# Nanobody designs against an LprI domain protein from Xenorhabdus szentirmaii

The target is the lysozyme inhibitor LprI N-terminal domain-containing protein of Xenorhabdus szentirmaii.

Target sequence: MNPIKIMLLSSLFLSASTSYAAFNGKEAEQLEIINHHSEIKLKNLQSRKDKSVAHAITLNPENSALIKELEASWDNMIAKKCLLETIESANTDAEIAEKNGCLIKEYEAEAIYFENMLP

Starting nanobody, numbered sequentially: DVQLQASGGGSVQAGGSLRLSCVASQNIANIFFAGWYRQVPGSQRERVALIYDDLTAIAGSVEGRFTISRDNAKNSIYLQMNNLKPEDSAVYYCRADLSPRYWGQGTQVTVSS

Predicted starting complex, target first:
Amino acid sequence: MNPIKIMLLSSLFLSASTSYAAFNGKEAEQLEIINHHSEIKLKNLQSRKDKSVAHAITLNPENSALIKELEASWDNMIAKKCLLETIESANTDAEIAEKNGCLIKEYEAEAIYFENMLP
Amino acid sequence: DVQLQASGGGSVQAGGSLRLSCVASQNIANIFFAGWYRQVPGSQRERVALIYDDLTAIAGSVEGRFTISRDNAKNSIYLQMNNLKPEDSAVYYCRADLSPRYWGQGTQVTVSS
Repeated sequence: MNPIKIMLLSSLFLSASTSYAAFNGKEAEQLEIINHHSEIKLKNLQSRKDKSVAHAITLNPENSALIKELEASWDNMIAKKCLLETIESANTDAEIAEKNGCLIKEYEAEAIYFENMLP
Repeated sequence: DVQLQASGGGSVQAGGSLRLSCVASQNIANIFFAGWYRQVPGSQRERVALIYDDLTAIAGSVEGRFTISRDNAKNSIYLQMNNLKPEDSAVYYCRADLSPRYWGQGTQVTVSS
């Protein structure tokens, strides 16, 4: 049982990296570095967005539920928009990097909205 | 939204060079991602080069021949294509910052033997 669960986790990890295997080990390495860089940048923007929502709730605690609902709706819209923008997939490695680029831009816009929210 | 306009295509003999330009409608300093793609009619669009900040990835079929770069001061992303071959003939497109589904008309590159 445990080896199968570990193998399933490894499969998910490996499938992200195997999309580059077709033609060039150097290209696959370059894309892995880009993907990792984009993931770090995305996490930083997600953290900035989370802090911006917490700040907005601090300024307007009586509407905290509505603020959280707006965040959830906004995050869902971002996910669908960025999926649609990368739906044209000839190469799954390029899709990962392109999707993260979309998410970074959209989370930045969301973070700025909540950072500028006034009491 | 950043809108990009690709140009610089044309006809060239095998072994020649071309430089494609992609000029942005907005300041590109905030663009994390940009890329060059190409398509021959009846085929899927193929990624040729990507740039993320100062990191690049080049397709194996054009490694050593093509270089991607950007110049934030000119709001431009470039594809330098050297030692061109007939199989490089295609419509070339640029994308940055995820303009959805809009690829524009691209710029035609034709390499004759």

All structures and binding outcomes here were predicted by computer, and none was measured.

## D97N

The first replacement, D97N in the nanobody's CDR3, brought a predicted gain over the starting design. Aspartate had formed a salt bridge with the target's K105, whereas neutral asparagine only grazed that lysine, so the contacts do not explain the improvement. This design became the incumbent, the best so far and the basis for further replacements.

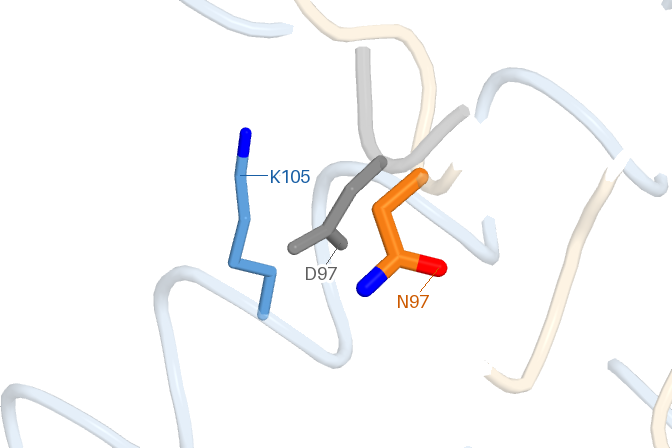
D97N beside K105, with the old side chain in gray, the new one in orange and the target in blue. Here and below, any dashes link polar atoms that lie close in one sampled model; the description keeps to bonds found in a majority of the models.

## F32V

In CDR1, F32V led to a predicted loss. Phenylalanine had rested against the target's G101 and I104, while valine only brushed I104. Glycine leaves a helix surface exposed for a neighbor to cover, and valine was probably too short to do so.

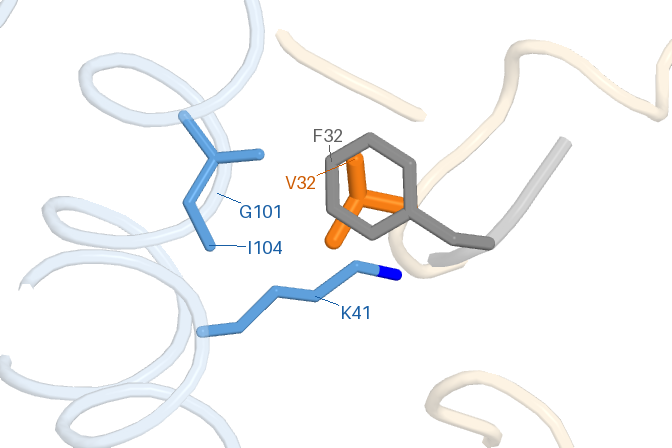
F32V with the target's K41, G101 and I104.

## Y52S

A predicted loss followed Y52S in CDR2. The tyrosine had spanned the target's I34, H37, S38 and A97, but serine kept only faint contact with I34 and H37. Removing the ring likely left a partly nonpolar surface uncovered.

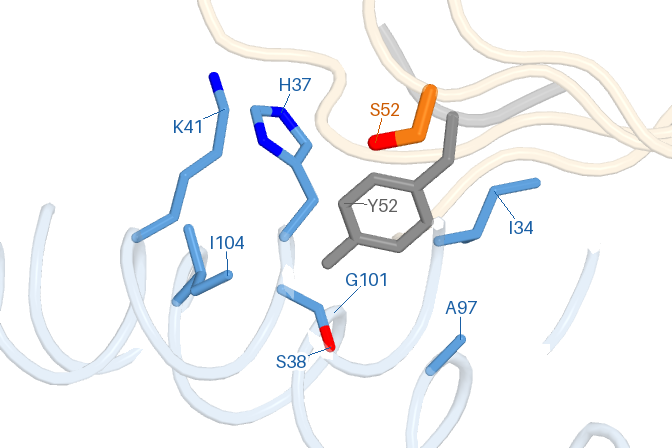
Y52S with target residues including I34, H37, S38 and A97.

## L55F

L55F, also in CDR2, produced a predicted loss. Phenylalanine met the same target residues as leucine, I33, I34 and H37, and the nanobody's R47 even added contact with the target's A94. The contacts show no clear cause, though a flat ring may have fitted this patch less well than a branched chain.

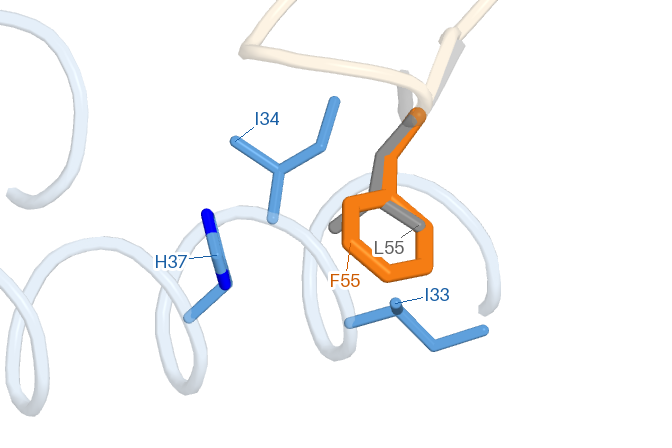
L55F with the target's I33, I34 and H37.

## Y52F

Removing the tyrosine hydroxyl with Y52F gave a predicted gain. The ring still lay against the target's I34, H37 and S38, but traded A97 for G101 and I104, while the nanobody's R47 picked up the target's A94. A wholly nonpolar ring may have settled more easily between these helical surfaces. The new incumbent carried D97N and Y52F.

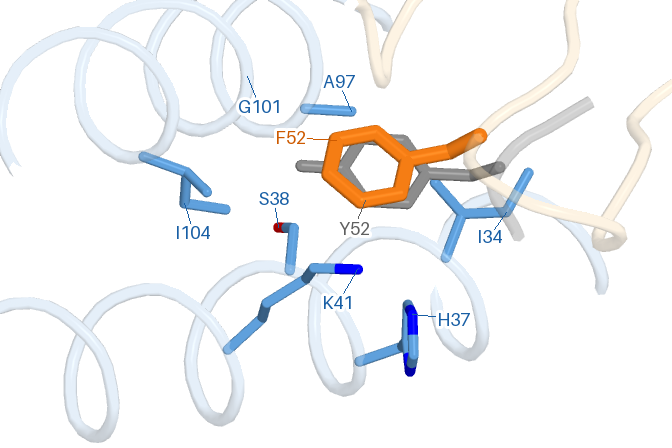
Y52F among target residues including I34, H37, S38, G101 and I104.

## R95N

With R95N in CDR3, the prediction was essentially unchanged. In the incumbent, arginine only skimmed the target's E85 and E98, and asparagine made no lasting contact. Despite the acidic neighbors, the positive charge seemed to contribute little. The incumbent kept R95.

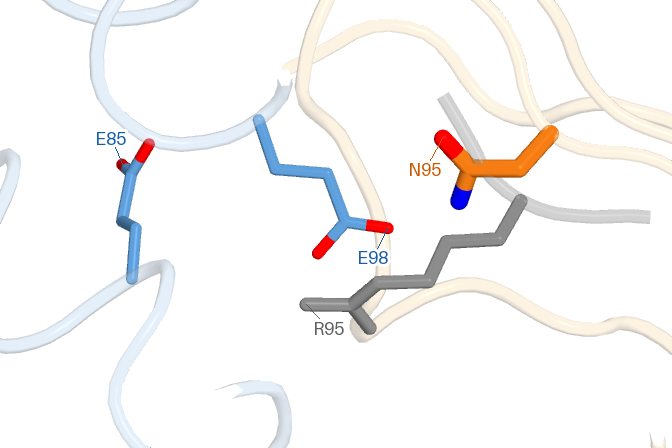
R95N near the target's E85 and E98.

## R101W

Another CDR3 replacement, R101W, came out level with the incumbent and was not kept. Arginine had been loosely associated with the target's L84, I87 and E88, and tryptophan just reached the target's E98. A few contacts shifted elsewhere, but neither large side chain appeared to find a firm seat.

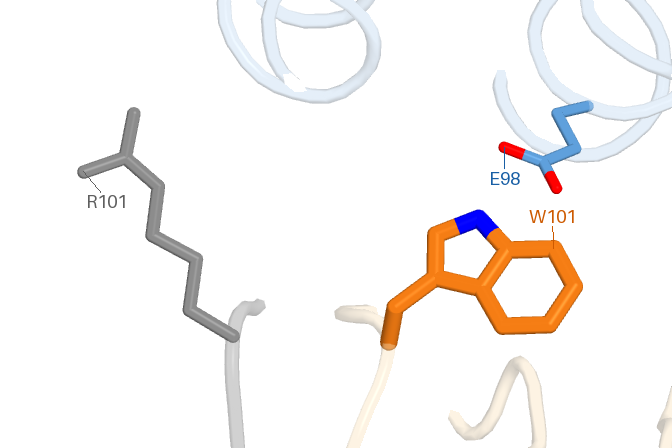
R101W near the target's E98, with the old binder laid onto the new pose.

## D53H

D53H in CDR2 caused a large predicted loss. Aspartate had made a hydrogen bond to the target's H37 and a salt bridge to its K41. Histidine touched and hydrogen-bonded to K41, but gave up both the charge pairing and the bond to H37. A compact carboxylate able to serve both partners was probably what mattered.

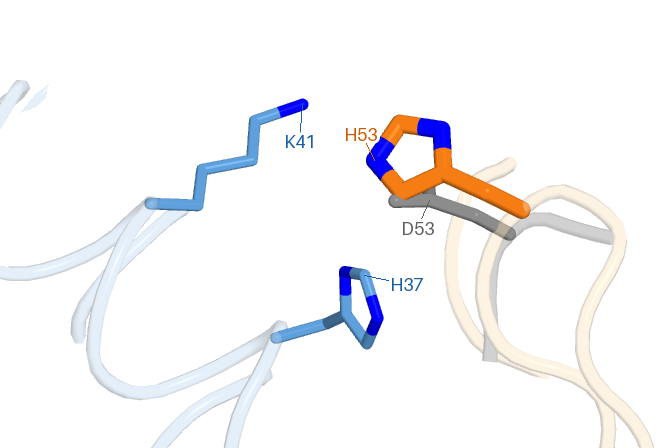
D53H with the target's H37 and K41.

## L55E

The result of L55E was a predicted loss. Like leucine, glutamate lay along the target's I33, I34 and H37, but it brought a charge to a largely nonpolar patch without forming a salt bridge. The cost of stripping water from that carboxylate may have gone unpaid.

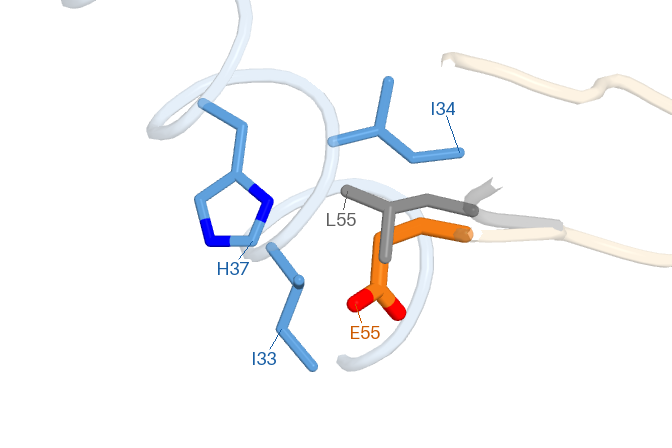
L55E with the target's I33, I34 and H37.

## F52Q

F52Q came with a large predicted loss. Glutamine held on to the target's I34, H37 and S38 but lost phenylalanine's reach to G101 and I104. It also placed a polar amide where a hydrophobic ring had been, with no hydrogen bond to the target in return, which plausibly made it a poor fit.

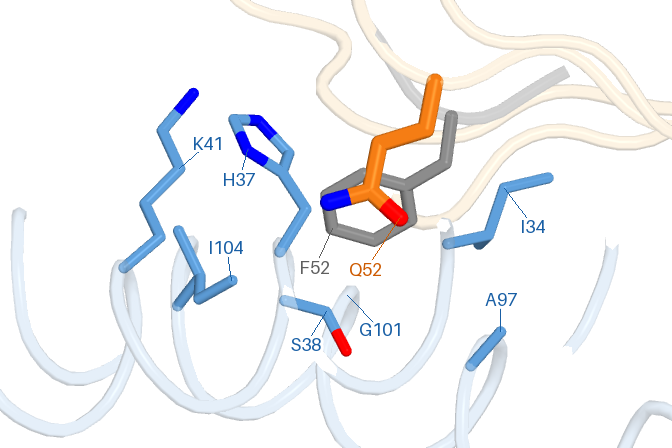
F52Q among target residues including I34, H37, S38, G101 and I104.

## T56N

Neither a predicted gain nor a loss came from T56N in CDR2. Threonine and asparagine both made only glancing contact with the target's Q30 and I34, suggesting a position at the rim of the interface. T56 stayed.

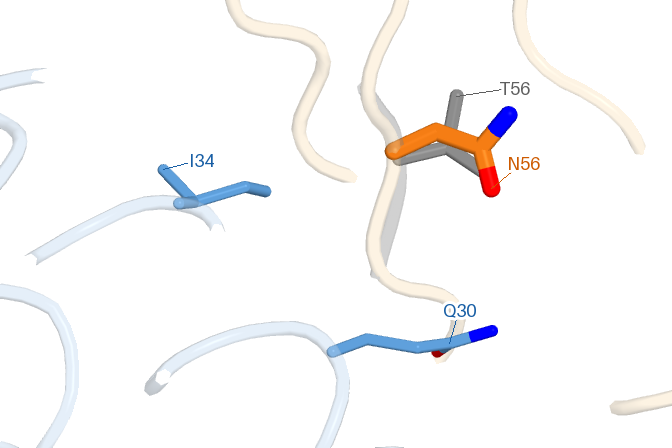
T56N near the target's Q30 and I34.

## L55N

L55N registered a predicted loss. Of leucine's target partners, asparagine retained I33 and let go of I34 and H37. Although similar to leucine in size, it is polar and probably covered the isoleucines poorly. Avoiding a charge was not enough at this position.

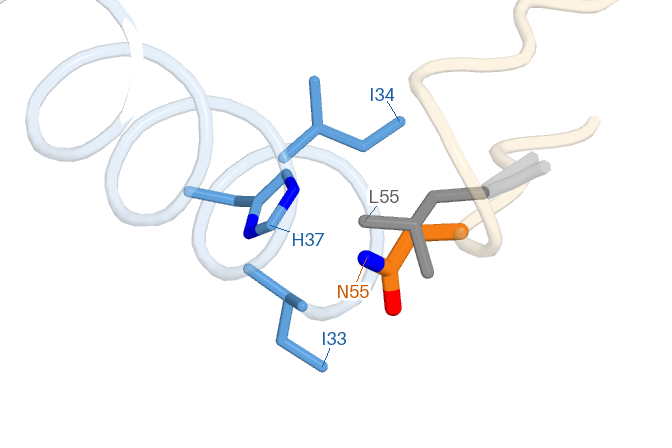
L55N with the target's I33, I34 and H37.

## R95A

Trimming the CDR3 side chain with R95A made no real difference to the prediction. Arginine's slight contact with the target's E85 and E98 disappeared, and nothing else changed appreciably. As with asparagine, this suggested that the side chain was dispensable, but the incumbent was retained.

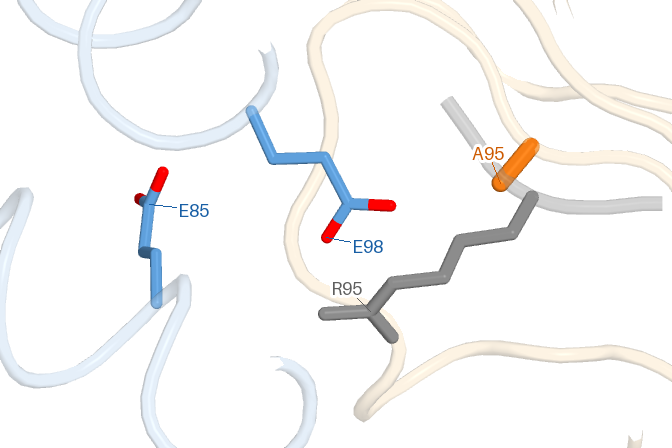
R95A near the target's E85 and E98.

## L55D

For L55D, the outcome was a predicted loss. Aspartate preserved leucine's contact with the target's I33 and I34 and formed a hydrogen bond to H37, but the nanobody's D53 lost its own bond to that histidine. The neighboring aspartates may have competed for one partner, and the isoleucines again lacked a nonpolar cover.

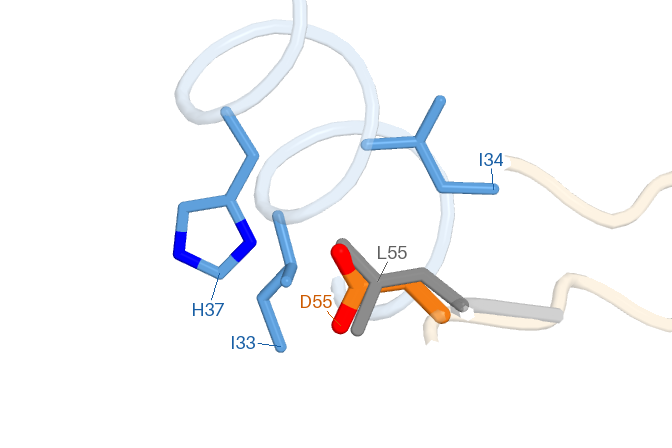
L55D with the target's I33, I34 and H37.

## F52M

F52M left the prediction about where it was, and the incumbent kept its phenylalanine. Methionine touched the target's I34, H37 and S38 without reaching G101 or I104, while the nanobody's F33 took up contact with G101. Glutamine at position 52 had touched the same target residues and fared far worse. The comparison suggests that hydrophobic character mattered more here than aromaticity or reach.

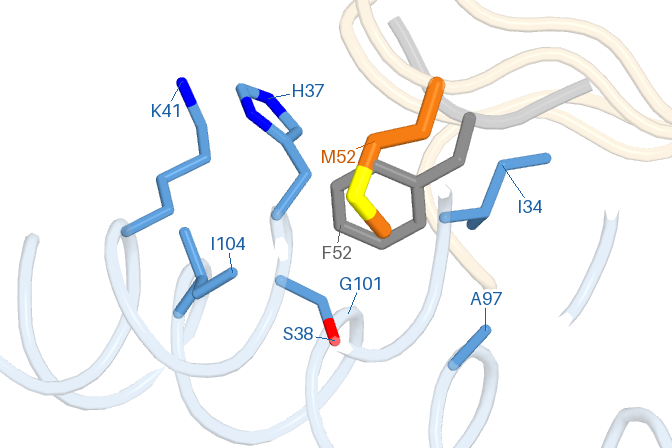
F52M among target residues including I34, H37, S38, G101 and I104.

## F33Y

Adding a hydroxyl in CDR1 through F33Y had a neutral predicted effect. Tyrosine kept phenylalanine's contact with the target's E98 and added a hydrogen bond to it. An exposed hydrogen bond often just replaces one made with water, which may be why it earned nothing. The replacement was not carried forward.

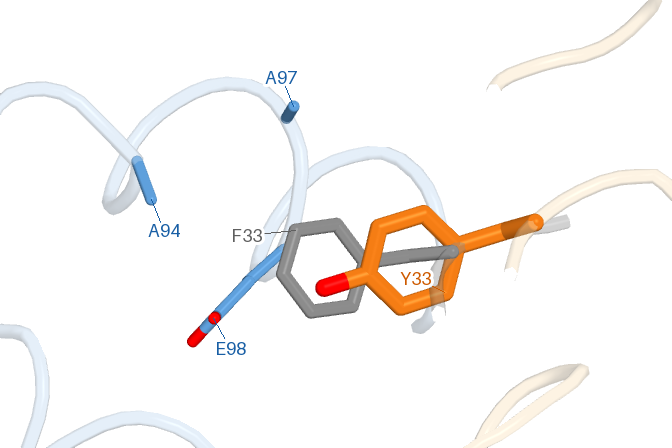
F33Y with the target's A94, A97 and E98.

## F33L

A predicted gain came with F33L. Phenylalanine had pressed against the target's E98, whereas leucine only lightly touched A97, E98 and G101. Elsewhere, the nanobody's L98 came to rest on the target's E98 and C102, and its R47 exchanged contact with the target's A94 for a salt bridge to D93.

The benefit may have been indirect, with the smaller side chain making room for CDR3 that neither aromatic ring allowed. F33L joined D97N and Y52F in the incumbent.

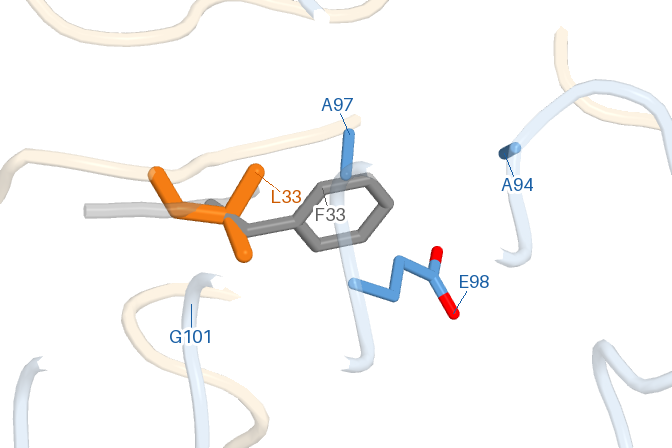
F33L with the target's A94, A97, E98 and G101.

## F52W

Enlarging the CDR2 ring with F52W resulted in a large predicted loss. Relative to phenylalanine in the current incumbent, tryptophan added the target's K41 and I104 but lost H37. The nanobody's D53 also lost its hold on H37, hydrogen bond included, and R47 lost its salt bridge to the target's D93. The bulkier ring likely disturbed these interactions by more than its new contacts could repay.

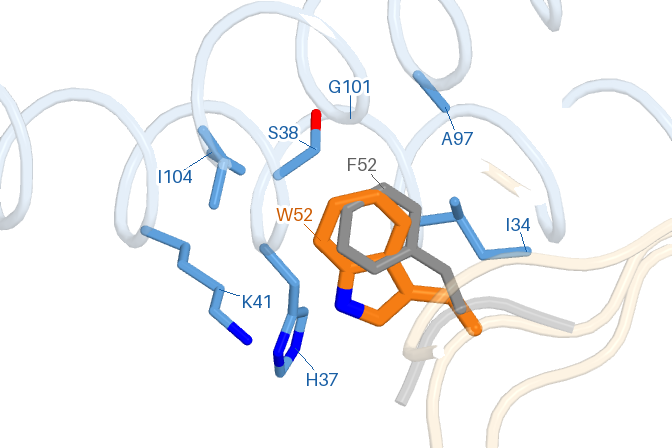
F52W among target residues including I34, H37, S38, K41, A97, G101 and I104.

## D53S

D53S brought a large predicted loss. Aspartate had engaged the target's H37 and K41, while serine kept no stable contact with the target, and the nanobody's L98 also slipped off the target's C102. Serine and histidine differ greatly in size, yet both fared far worse, pointing to the missing carboxylate as the likely cause.

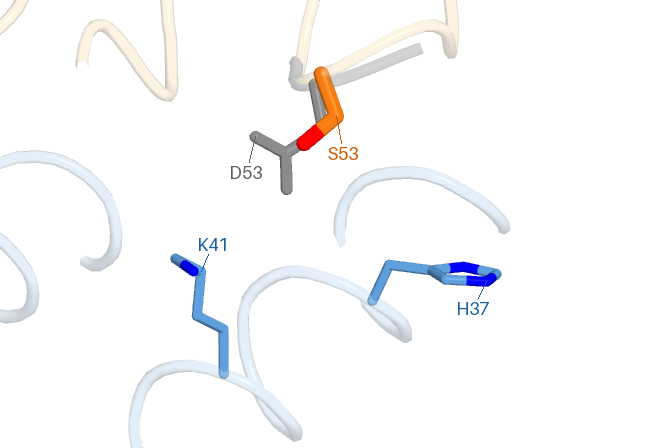
D53S with the target's H37 and K41.

## The final design

The best design combined F33L, Y52F and D97N. It showed a large predicted gain over the starting nanobody, and its interface was modelled with confidence.

Final sequence: DVQLQASGGGSVQAGGSLRLSCVASQNIANIFLAGWYRQVPGSQRERVALIFDDLTAIAGSVEGRFTISRDNAKNSIYLQMNNLKPEDSAVYYCRANLSPRYWGQGTQVTVSS

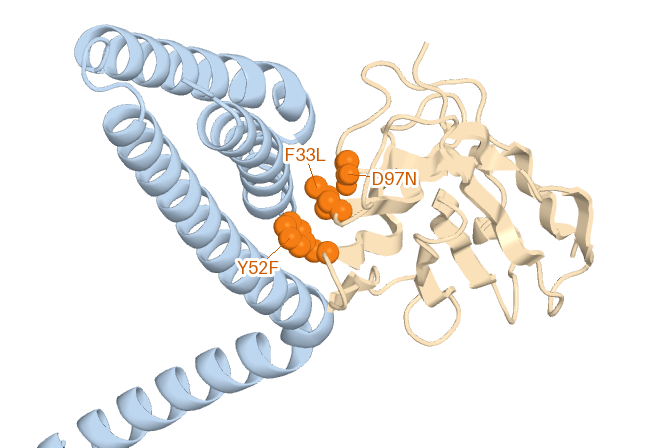
The whole final complex, with the target in pale blue, the nanobody in pale orange and the side chains that differ from the start as orange spheres.

## What this target wants from a binder

The predictions favor a binder that covers the target's helical surface around I33, I34, H37, G101 and I104, with CDR2 doing much of the work. Binder position 52 preferred a hydrophobic side chain of moderate bulk: phenylalanine or methionine did best, tyrosine less well, and serine, glutamine and tryptophan poorly. Position 53 favored aspartate, paired with the target's H37 and K41. At position 55, leucine beat every aromatic, amide and acidic alternative tried.

In CDR1, the models favored keeping the ring of F32 over the target's G101 and I104, and using the smaller leucine at position 33, possibly to let the binder's L98 approach the target. In CDR3, asparagine at 97 was preferred to aspartate, and in the final model it hydrogen-bonded to the target's K105 through its backbone. Binder positions 56, 95 and 101 tolerated the replacements tried without benefiting.

Framework residues supplied a polar border: Y37 bonded to the target's E98, R47 paired with E27 and D93, E63 with K26, and W103 bonded to E88. In CDR2, A57 and the backbone of I58 met the target's Q30. None of these was replaced, so their importance remains untested.

The predictions argue against shrinking the binder's F32, putting a small, polar or oversized side chain at 52, removing the carboxylate at 53, or swapping out the leucine at 55. An added hydrogen bond or wider contact did not by itself yield a predicted gain, especially when it came at a neighbor's expense.